Designing a minibinder against a Thermotogaceae carbohydrate kinase

The starting design is an 83-residue helical minibinder, and its target is a carbohydrate kinase from Thermotogaceae, possibly just one domain of it. All structures and binding effects here are computed rather than measured, so they may be mistaken.

Target sequence: MSTKIAVVGGSFVDIYIYGDEPHGCEVVEDCGGSGLNVAFALHQLGLQVFFFSNVAKDHRATFLLNKLQRFGFDTNHITVKDGETGLHISFNDRTIAVKRGVNDLDVDVDWKVVSECSFAFINTEVSKRTIENFLKNFQGKIFLDAGPRHILSDDIRSLHEDLILIGNESQCERIACDVIKMGPSGARWNELHIAGDGLAHPYTTGCGDVFDAVLIFSLLKGEERRVALEKAVKVSQEASKSFKSALAKAQAVKDLLEDVEAGLSTSP

Starting binder sequence: MSVLEQIIEELEERKEDAEGIEYDLLDALIDFLQQVVEKREENGDDDDDDDDEEEELLRRAALLYKALVRVEAAEDDDDDDDR

Predicted starting complex, target first:
């Protein structure tokens, strides 16, 4: 019944530190990783997600797996590798430490499972070798996000015919993208432009992942590019206003999308 | 052994007994302080050789230490369960 999608990406524990040093701080711990956030958001939107990633045998993996399993997220395709599970620490929405750990290792993809998927998402949290092998072998539409790392070049497009390349402005200066995420300015898909609200928001970590998930979900429902892009822009803006972790944004994505859709139906 | 190296050694001992988020904050804190030690050894011990990279590393370490103190205070509050 549910549409099946393969997601290949990283897995991290995120620690968010908020506050001014003289007044103390708030510390929030959550699951993270851009690929995981996209996968979790798609799960919340009702897709059957096969998430391929690496964790280690450590307390970070225990925390991450326990939390995901409580939400009914399928963790069966997350592989245990030698090393450390990824760790990401931010201060007031700015990355201050990244320990990639086993995210530097190639991801083992179960091609029997993936063969059941007509759609896939992958980003640069995984190794370049993983990306290239996936693009060469997957049969279907691939959404490739050029972030968070700058490891791709323009020749990546030659590896797969049905590819939609997504990135932010900085990433898309280095490699030609189909979809450009522009934060407060909105997003562009070739000549199609959807304006944002023009405002800086306090919680932007994970907004790009929610954007990707909503864009993918809308396209998979058969909606036109303009509608999909408009929904992705609006949901990501709302997610950046109040949700203090990327996973909290992904968890809220269905409610956020319903609110956006209600607003669109009442607009002239 | 420099003062910073002595602090790192004490933090390593704390990390051995730590779990969860406390371990992770200590791990990142030690990593930043280790980088400062390495940078000072490469550049020599010049008092006016505080470049932007070392200052940023120390700033991030201070933030991690603040978060660690906050986490430890929260754990102590949980242990003082009122009845």
């Amino acid at each position: 019944m549910s549409t099946k999608i393969a997601v290949v990406g990283g897995s991290f524990v995120d620690i968010y530190i908020y506050g001014d040093e003289p007044h103390g701080c708030e510390v929030v711990e959550d699951c993270g990783g851009s690929g995981l956030n996209v996968a979790f958001a798609l799960h919340q939107l009702g897709l059957q997600v096969f998430f391929f990633s690496n964790v280690a045998k450590d307390h970070r993996a225990t925390f991450l797996l326990n939390k995901l399993q409580r939400f009914g997220f399928d963790t069966n395709h997350i592989t245990v590798k030698d090393g450390e599970t990824g760790l990401h620490i931010s201060f007031n929405d700015r990355t201050i430490a990244v320990k990639r750990g086993v995210n530097d290792l190639d991801v083992d993809v179960d091609w029997k499972v993936v063969s059941e998927c007509s759609f896939a998402f992958i980003n640069t949290e995984v190794s370049k070798r993983t990306i290239e092998n996936f693009l060469k072998n997957f049969q279907g539409k691939i959404f490739l996000d050029a972030g968070p790392r700058h490891i791709l070049s323009d020749d990546i497009r030659s590896l797969h015919e049905d590819l939609i390349l997504i990135g932010n402005e900085s990433q898309c200066e280095r490699i030609a993208c189909d979809v450009i995420k522009m934060g407060p300015s909105g997003a562009r898909w070739n000549e199609l432009h959807i304006a944002g609200d023009g405002l800086a928001h306090p919680y932007t970590t994970g907004c790009g992942d929610v954007f990707d998930a909503v864009l993918i979900f809308s396209l998979l429902k058969g909606e036109e590019r303009r509608v999909a892009l408009e929904k992705a822009v609006k949901v990501s803006q709302e997610a950046s206003k109040s949700f203090k972790s990327a996973l909290a944004k992904a968890q809220a994505v269905k409610d956020l999308l319903e609110d956006v859709e209600a607003g669109l139906s009442t607009s002239p | 052994m420099s003062v910073l190296e002595q602090i790192i050694e004490e933090l390593e001992e704390r990390k051995e007994d730590a779990e969860g988020i406390e371990y992770d904050l200590l791990d990142a804190l030690i990593d930043f302080l280790q980088q400062v030690v390495e940078k000072r050894e490469e550049n020599g011990d010049d008092d006016d050789d505080d470049d932007d990279e070392e200052e940023e590393l120390l700033r991030r370490a201070a933030l991690l230490y603040k978060a660690l103190v906050r986490v430890e205070a929260a754990e102590d509050d949980d242990d003082d369960d009122d009845r």

The binder lays its second and third helices across the target's strands. From helix 2, I21, L25 and F32 rest on target I15 and A97, while D24 and D27 form salt bridges with target R60. From helix 3, L63, L64, A67 and V71 cover target F91, I89, I96, I17 and V27. Each design below is made from the reference, meaning the best design so far, and compared with it.

1. What happens with D24I in helix 2 and R70W in helix 3? The design underperforms the reference in silico by a wide margin. Binder D24 had a salt bridge with target R60 and a hydrogen bond to target H59, neither of which an isoleucine side chain can make. Binder R70 had hydrogen-bonded to the backbone of target C25. The model cannot place this design reliably, and either substitution could be responsible.

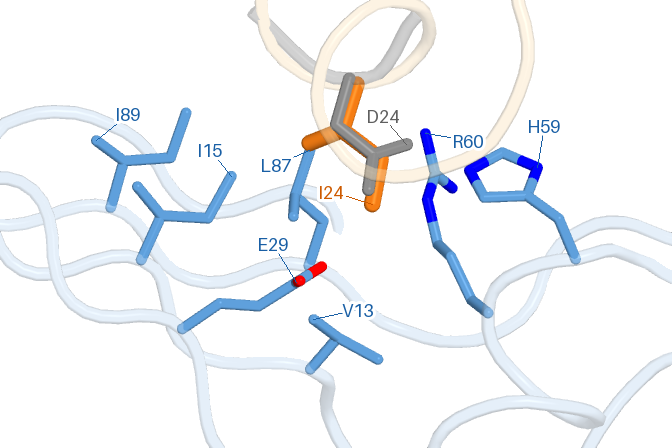
D24I is overlaid on the earlier pose near target E29, H59 and R60, with the old side chain gray, the new one orange and target residues blue. Dashes in these pictures mark polar contacts in a single prediction; the description keeps to bonds found in a majority of the models.

2. How does helix 3 take K66Q and A67W? This pair underperforms in silico, and no dependable pose emerges. Binder K66 had reached the backbone of target E21, and A67 sat against target I17. Tryptophan may be too large for the space alanine filled, though the loss of lysine's reach and charge could also matter.

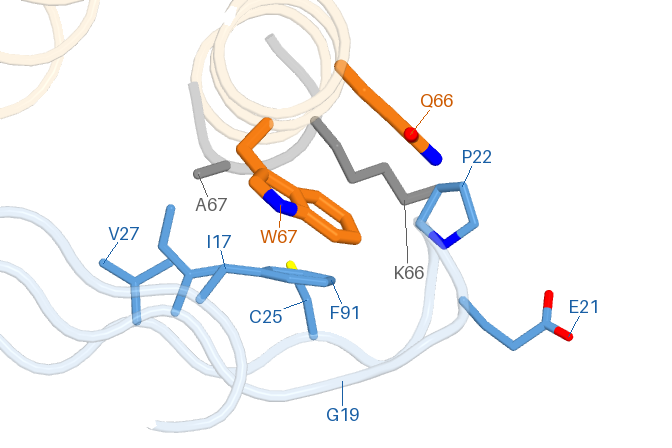
K66Q and A67W are shown with target I17, E21, P22 and C25.

3. What about I21P, D24S and F32W, all in helix 2? In silico, the design greatly underperforms. Binder I21 had rested on target I15 and E29, and F32 on target A97. Proline offers less surface, serine may be too short to reach D24's partners, and tryptophan adds bulk. With the pose uncertain, these remain possibilities.

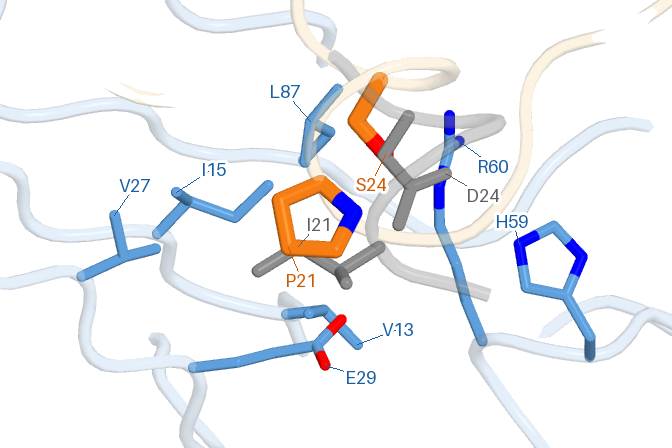
I21P and D24S appear with target I15, E29, H59 and R60.

4. Do D24E and L64V, which each keep their chemical class, change much? They do: the design underperforms heavily in silico and has no settled pose. Glutamate extends the negative charge by one carbon at a spot already close to target E29. Valine shortens a side chain that lay on target I89 and I96. The two effects cannot be separated here.

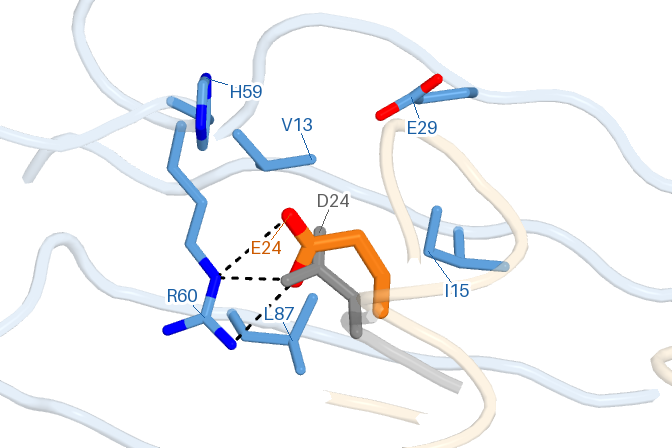
D24E is shown among target E29, H59, R60 and L87.

5. How do two aromatic substitutions, D24F and R60W, fare? Together they underperform severely in silico. Phenylalanine cannot keep the salt bridge to target R60, and tryptophan replaces the binder's own R60, which hydrogen-bonded to the backbone of target I96. The predicted placement is too uncertain to show where either ring goes.

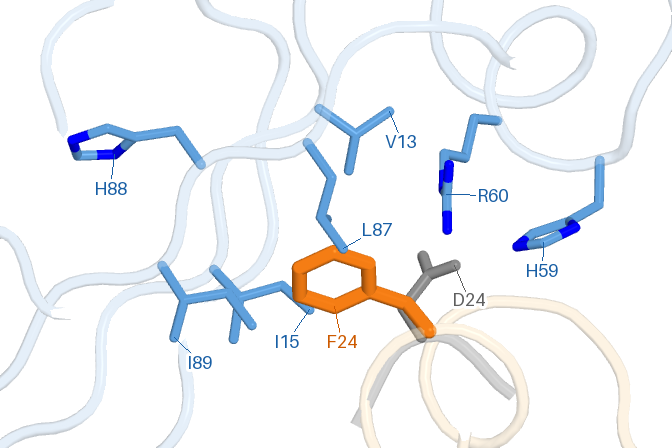
D24F is overlaid on the earlier pose beside target H59, R60 and L87.

6. What comes of I21V, A28R and L64Y? The design underperforms by a long way in silico, with no trustworthy pose. Valine trims binder I21's cover of target I15. Binder A28 grazed target I89 and L64 rested on it, so arginine and tyrosine may crowd the same nonpolar patch.

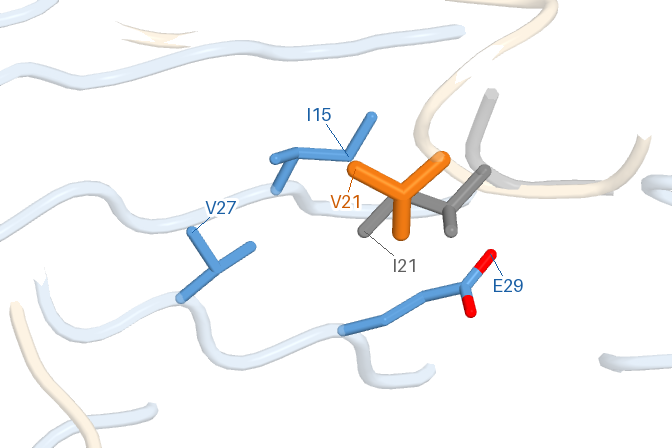
I21V is shown with target I15, V27 and E29.

7. And if helix 3 receives L63F and R70Y? The design underperforms in silico. Binder F63 keeps leucine's contact with target F91 and adds I96, while Y70 stays on target C25 but loses arginine's hydrogen bond. Elsewhere, binder K66 gains a salt bridge with target E21, but binder G20 loses its hydrogen bond to target H59. The lost hydrogen bonds may outweigh the gains, though the contacts do not settle this.

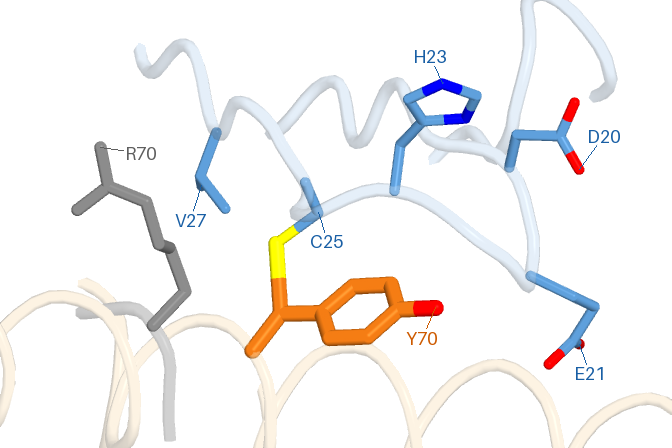
R70Y appears beside target E21, H23, C25 and V27.

8. What follows from the neighboring substitutions D24E and L25F? The result underperforms sharply in silico and cannot be positioned with confidence. Binder L25 had rested on target I15, where a rigid ring may fit less easily. D24E now figures in two poor designs with different partners, which casts suspicion on the longer acid without isolating it.

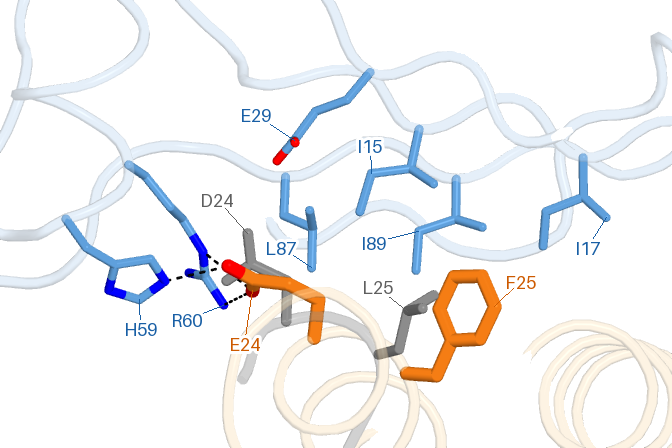
D24E and L25F are shown with target I15, I17, E29 and R60.

9. How does the binder respond to L25R and R70K? It underperforms drastically in silico, again without a reliable pose. Arginine puts a charge where leucine covered the nonpolar target I15, a plausible cost. Lysine keeps the charge at binder position 70 but may not keep the hydrogen bond to target C25.

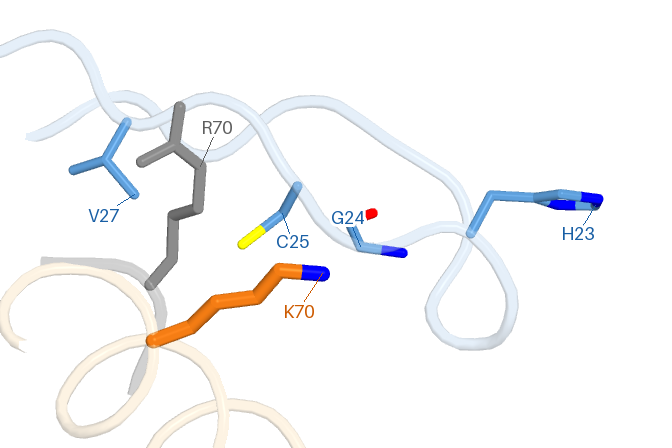
R70K is overlaid on the earlier pose near target H23, C25 and V27.

10. What do E16A in helix 1 and D24N in helix 2 do? The design outperforms in silico and becomes the reference. Binder D24 had sat near the like charge of target E29, whereas the neutral, similarly sized N24 hydrogen-bonds to both target E29 and R60 and still rests on L87. The salt bridge goes, as do the bonds from binder positions 20 and 24 to target H59, while binder L63 gains target I96. Trading repulsion for a hydrogen bond is the likely benefit. Position 16 makes no lasting target contact, although alanine could help by stabilizing its helix.

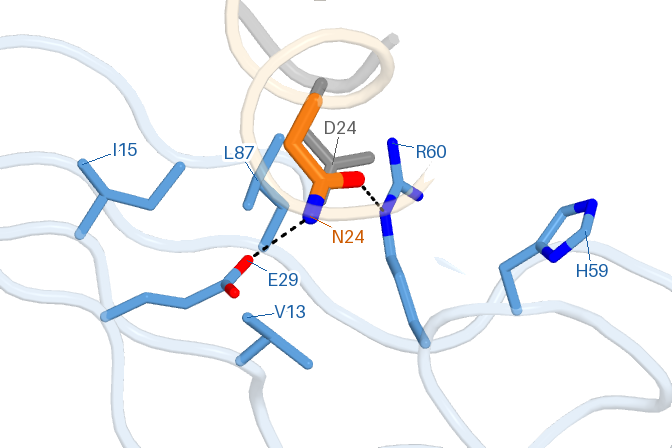
D24N is shown among target E29, H59, R60 and L87.

11. With E16A and D24N in place, what of L63I and L64H? In silico, this design underperforms the reference. Binder I63 keeps target F91 and I96 and adds I17, and H64 retains leucine's contacts with target I89 and I96. The contacts alone do not explain the drop, but a polar histidine may be a poor match for two isoleucines.

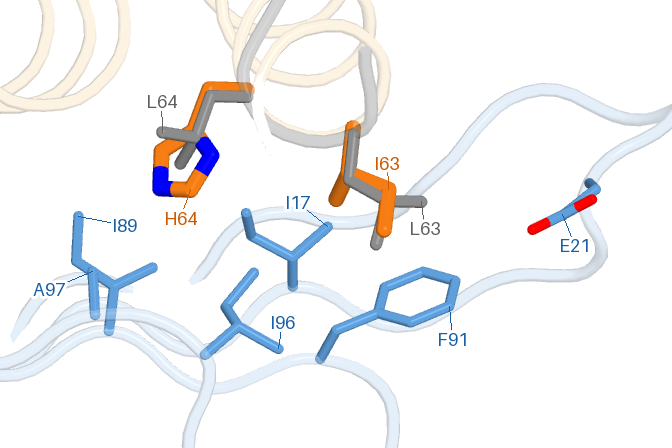
L63I and L64H appear with target I17, I89, F91 and I96.

12. What about L64I and K66R in the same helix? This pair outperforms in silico, and both substitutions join the reference. Binder I64 covers target I89 and I96 as leucine did, keeping that patch nonpolar. Binder K66 had only skimmed target D20, E21, P22 and C25, and R66 similarly skims P22, H23 and C25. Such small shifts leave the gain unexplained.

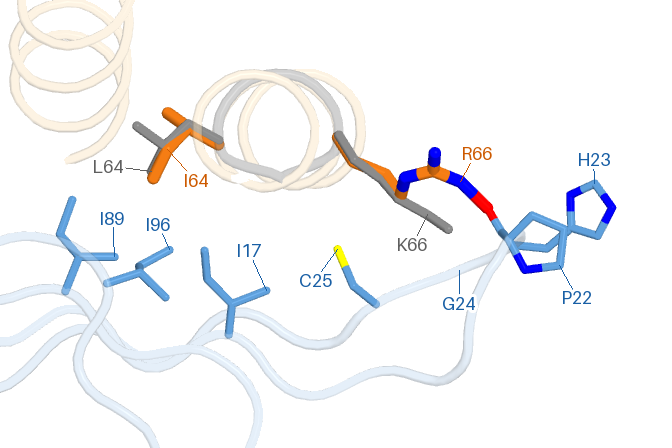
L64I and K66R are shown with target P22, H23, I89 and I96.

13. How do N24H and D31R fare in helix 2? They underperform badly in silico, leaving the pose unresolved. Histidine is bulkier than N24 and may not fit its hydrogen bonds to target E29 and R60. Binder D31 forms a salt bridge with target K99 in the reference, so arginine would face a like charge.

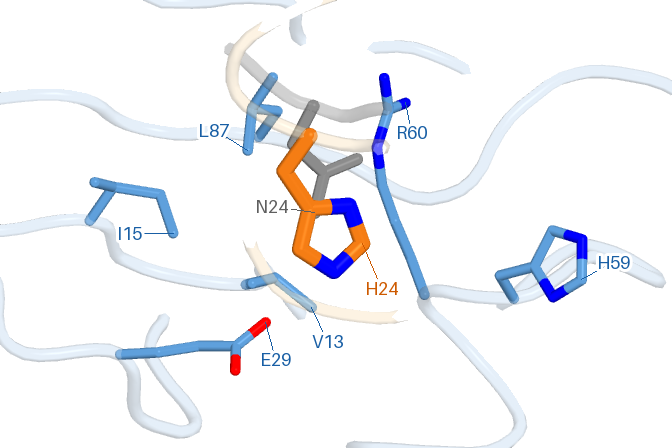
N24H appears among target E29, H59, R60 and L87.

14. What results from I21F and D31I? The design strongly underperforms in silico, and its placement is unreliable. Phenylalanine brings a broad ring where binder I21 met target I15 and E29. Isoleucine at position 31 cannot make the salt bridge and sets a nonpolar group beside target K99. Either could be costly.

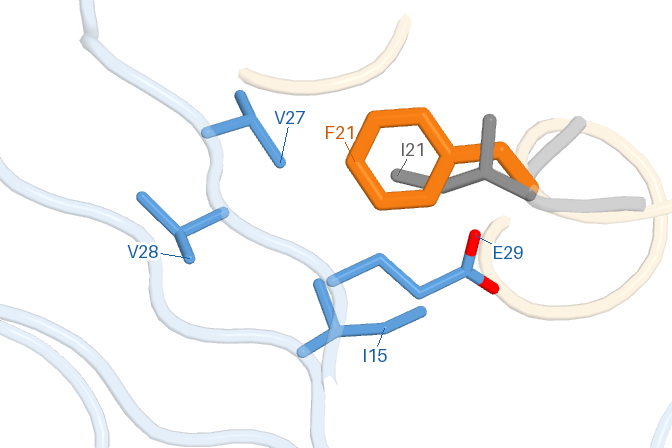
I21F is shown with target I15, V27 and E29.

15. Do Y23F and I64V, each one heavy atom smaller, make a difference? The design roughly matches the reference in silico and is not carried forward. Binder Y23 rested on target H59, whereas F23 just brushes target R60. V64 gives up target I89 and only lightly meets I17 and I96. Valine's acceptability here suggests that D24E was the greater problem in design 4, although the surrounding sequence differs.

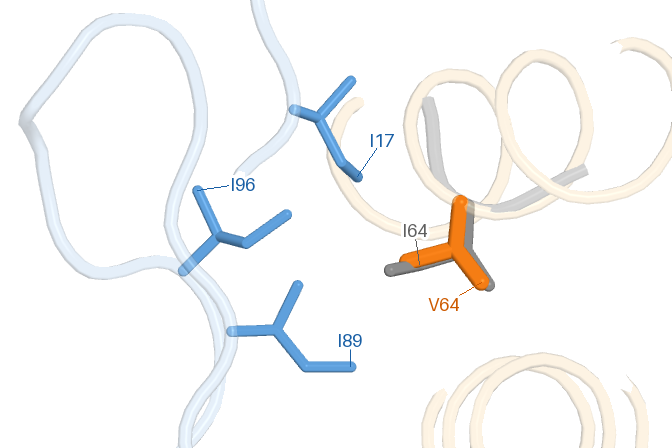
I64V appears with target I17, I89 and I96.

16. What happens when I21L, F32I and R70K come together? The design outperforms in silico, and all three enter the reference. Binder L21 keeps target I15 and E29 and also reaches V27, while binder A28 settles onto target I89. There are losses too: I32 only grazes target I96 and A97, where F32 rested on A97, and K70 stays on target C25 without arginine's hydrogen bond or its contact with V27. Binder D31 loses its salt bridge, and I64 leaves target I89. Better nonpolar fit along helix 2 may be the benefit, but no single substitution can be credited. Lysine's presence here points to L25R as the likelier problem in design 9.

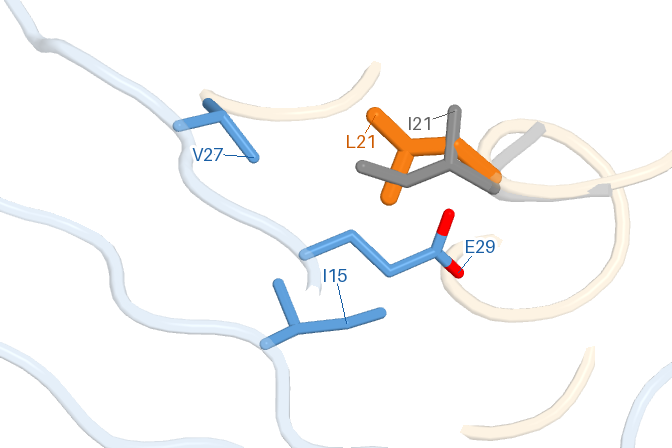
I21L is shown with target I15, V27 and E29.

17. What about L4V in helix 1, D48E in a loop and D51Q in helix 3? The design performs about level with the reference in silico, so the reference stays. None of these positions makes lasting contact with the target before or after, which fits the lack of change.

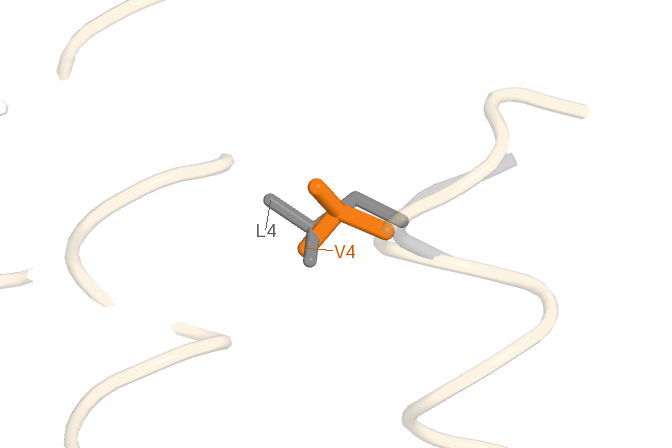
L4V is shown with no target residue close enough to draw.

The best design overall is design 16, which far outperforms the start in silico and has a confidently predicted interface. It carries E16A, I21L, D24N, F32I, L64I, K66R and R70K.

Final binder sequence: MSVLEQIIEELEERKADAEGLEYNLLDALIDILQQVVEKREENGDDDDDDDDEEEELLRRAALIYRALVKVEAAEDDDDDDDR

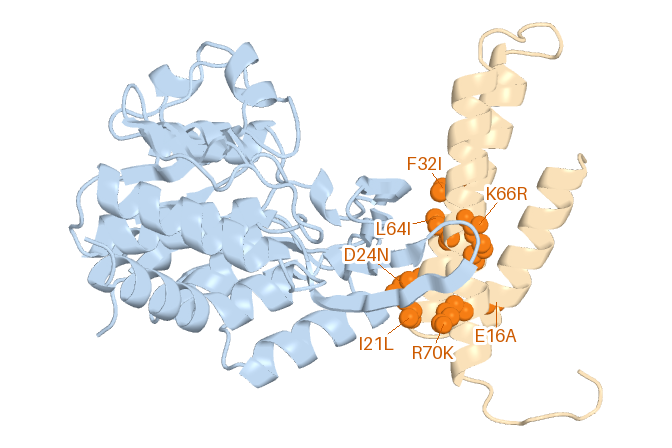
The final complex shows the target in pale blue, the binder in pale orange and the side chains that differ from the start as orange spheres.

So what does this target want? The predictions favor small to medium nonpolar side chains over its strands. Binder L21 and L25 cover target I15, A28 meets I89, L63 and I64 cover F91 and I96 between them, A67 sits on I17, and V71 on V27.

Around that patch, they favor matched polar groups. Binder position 24 does best as asparagine, a compact, neutral bridge between target E29 and R60. Binder D27 pairs with target R60 and K99, D31 lies against K99, and Y23 rests on H59. On helix 3, binder R60 meets target I96, R66 hydrogen-bonds to the backbone of target P22 in the final model, and K70 lies on C25.

The predictions disfavor new aromatic rings at the interface, arginine at binder positions 25, 28 or 31, and a longer acid or a nonpolar group at position 24. Because every design combines substitutions, each of these warnings is an inference.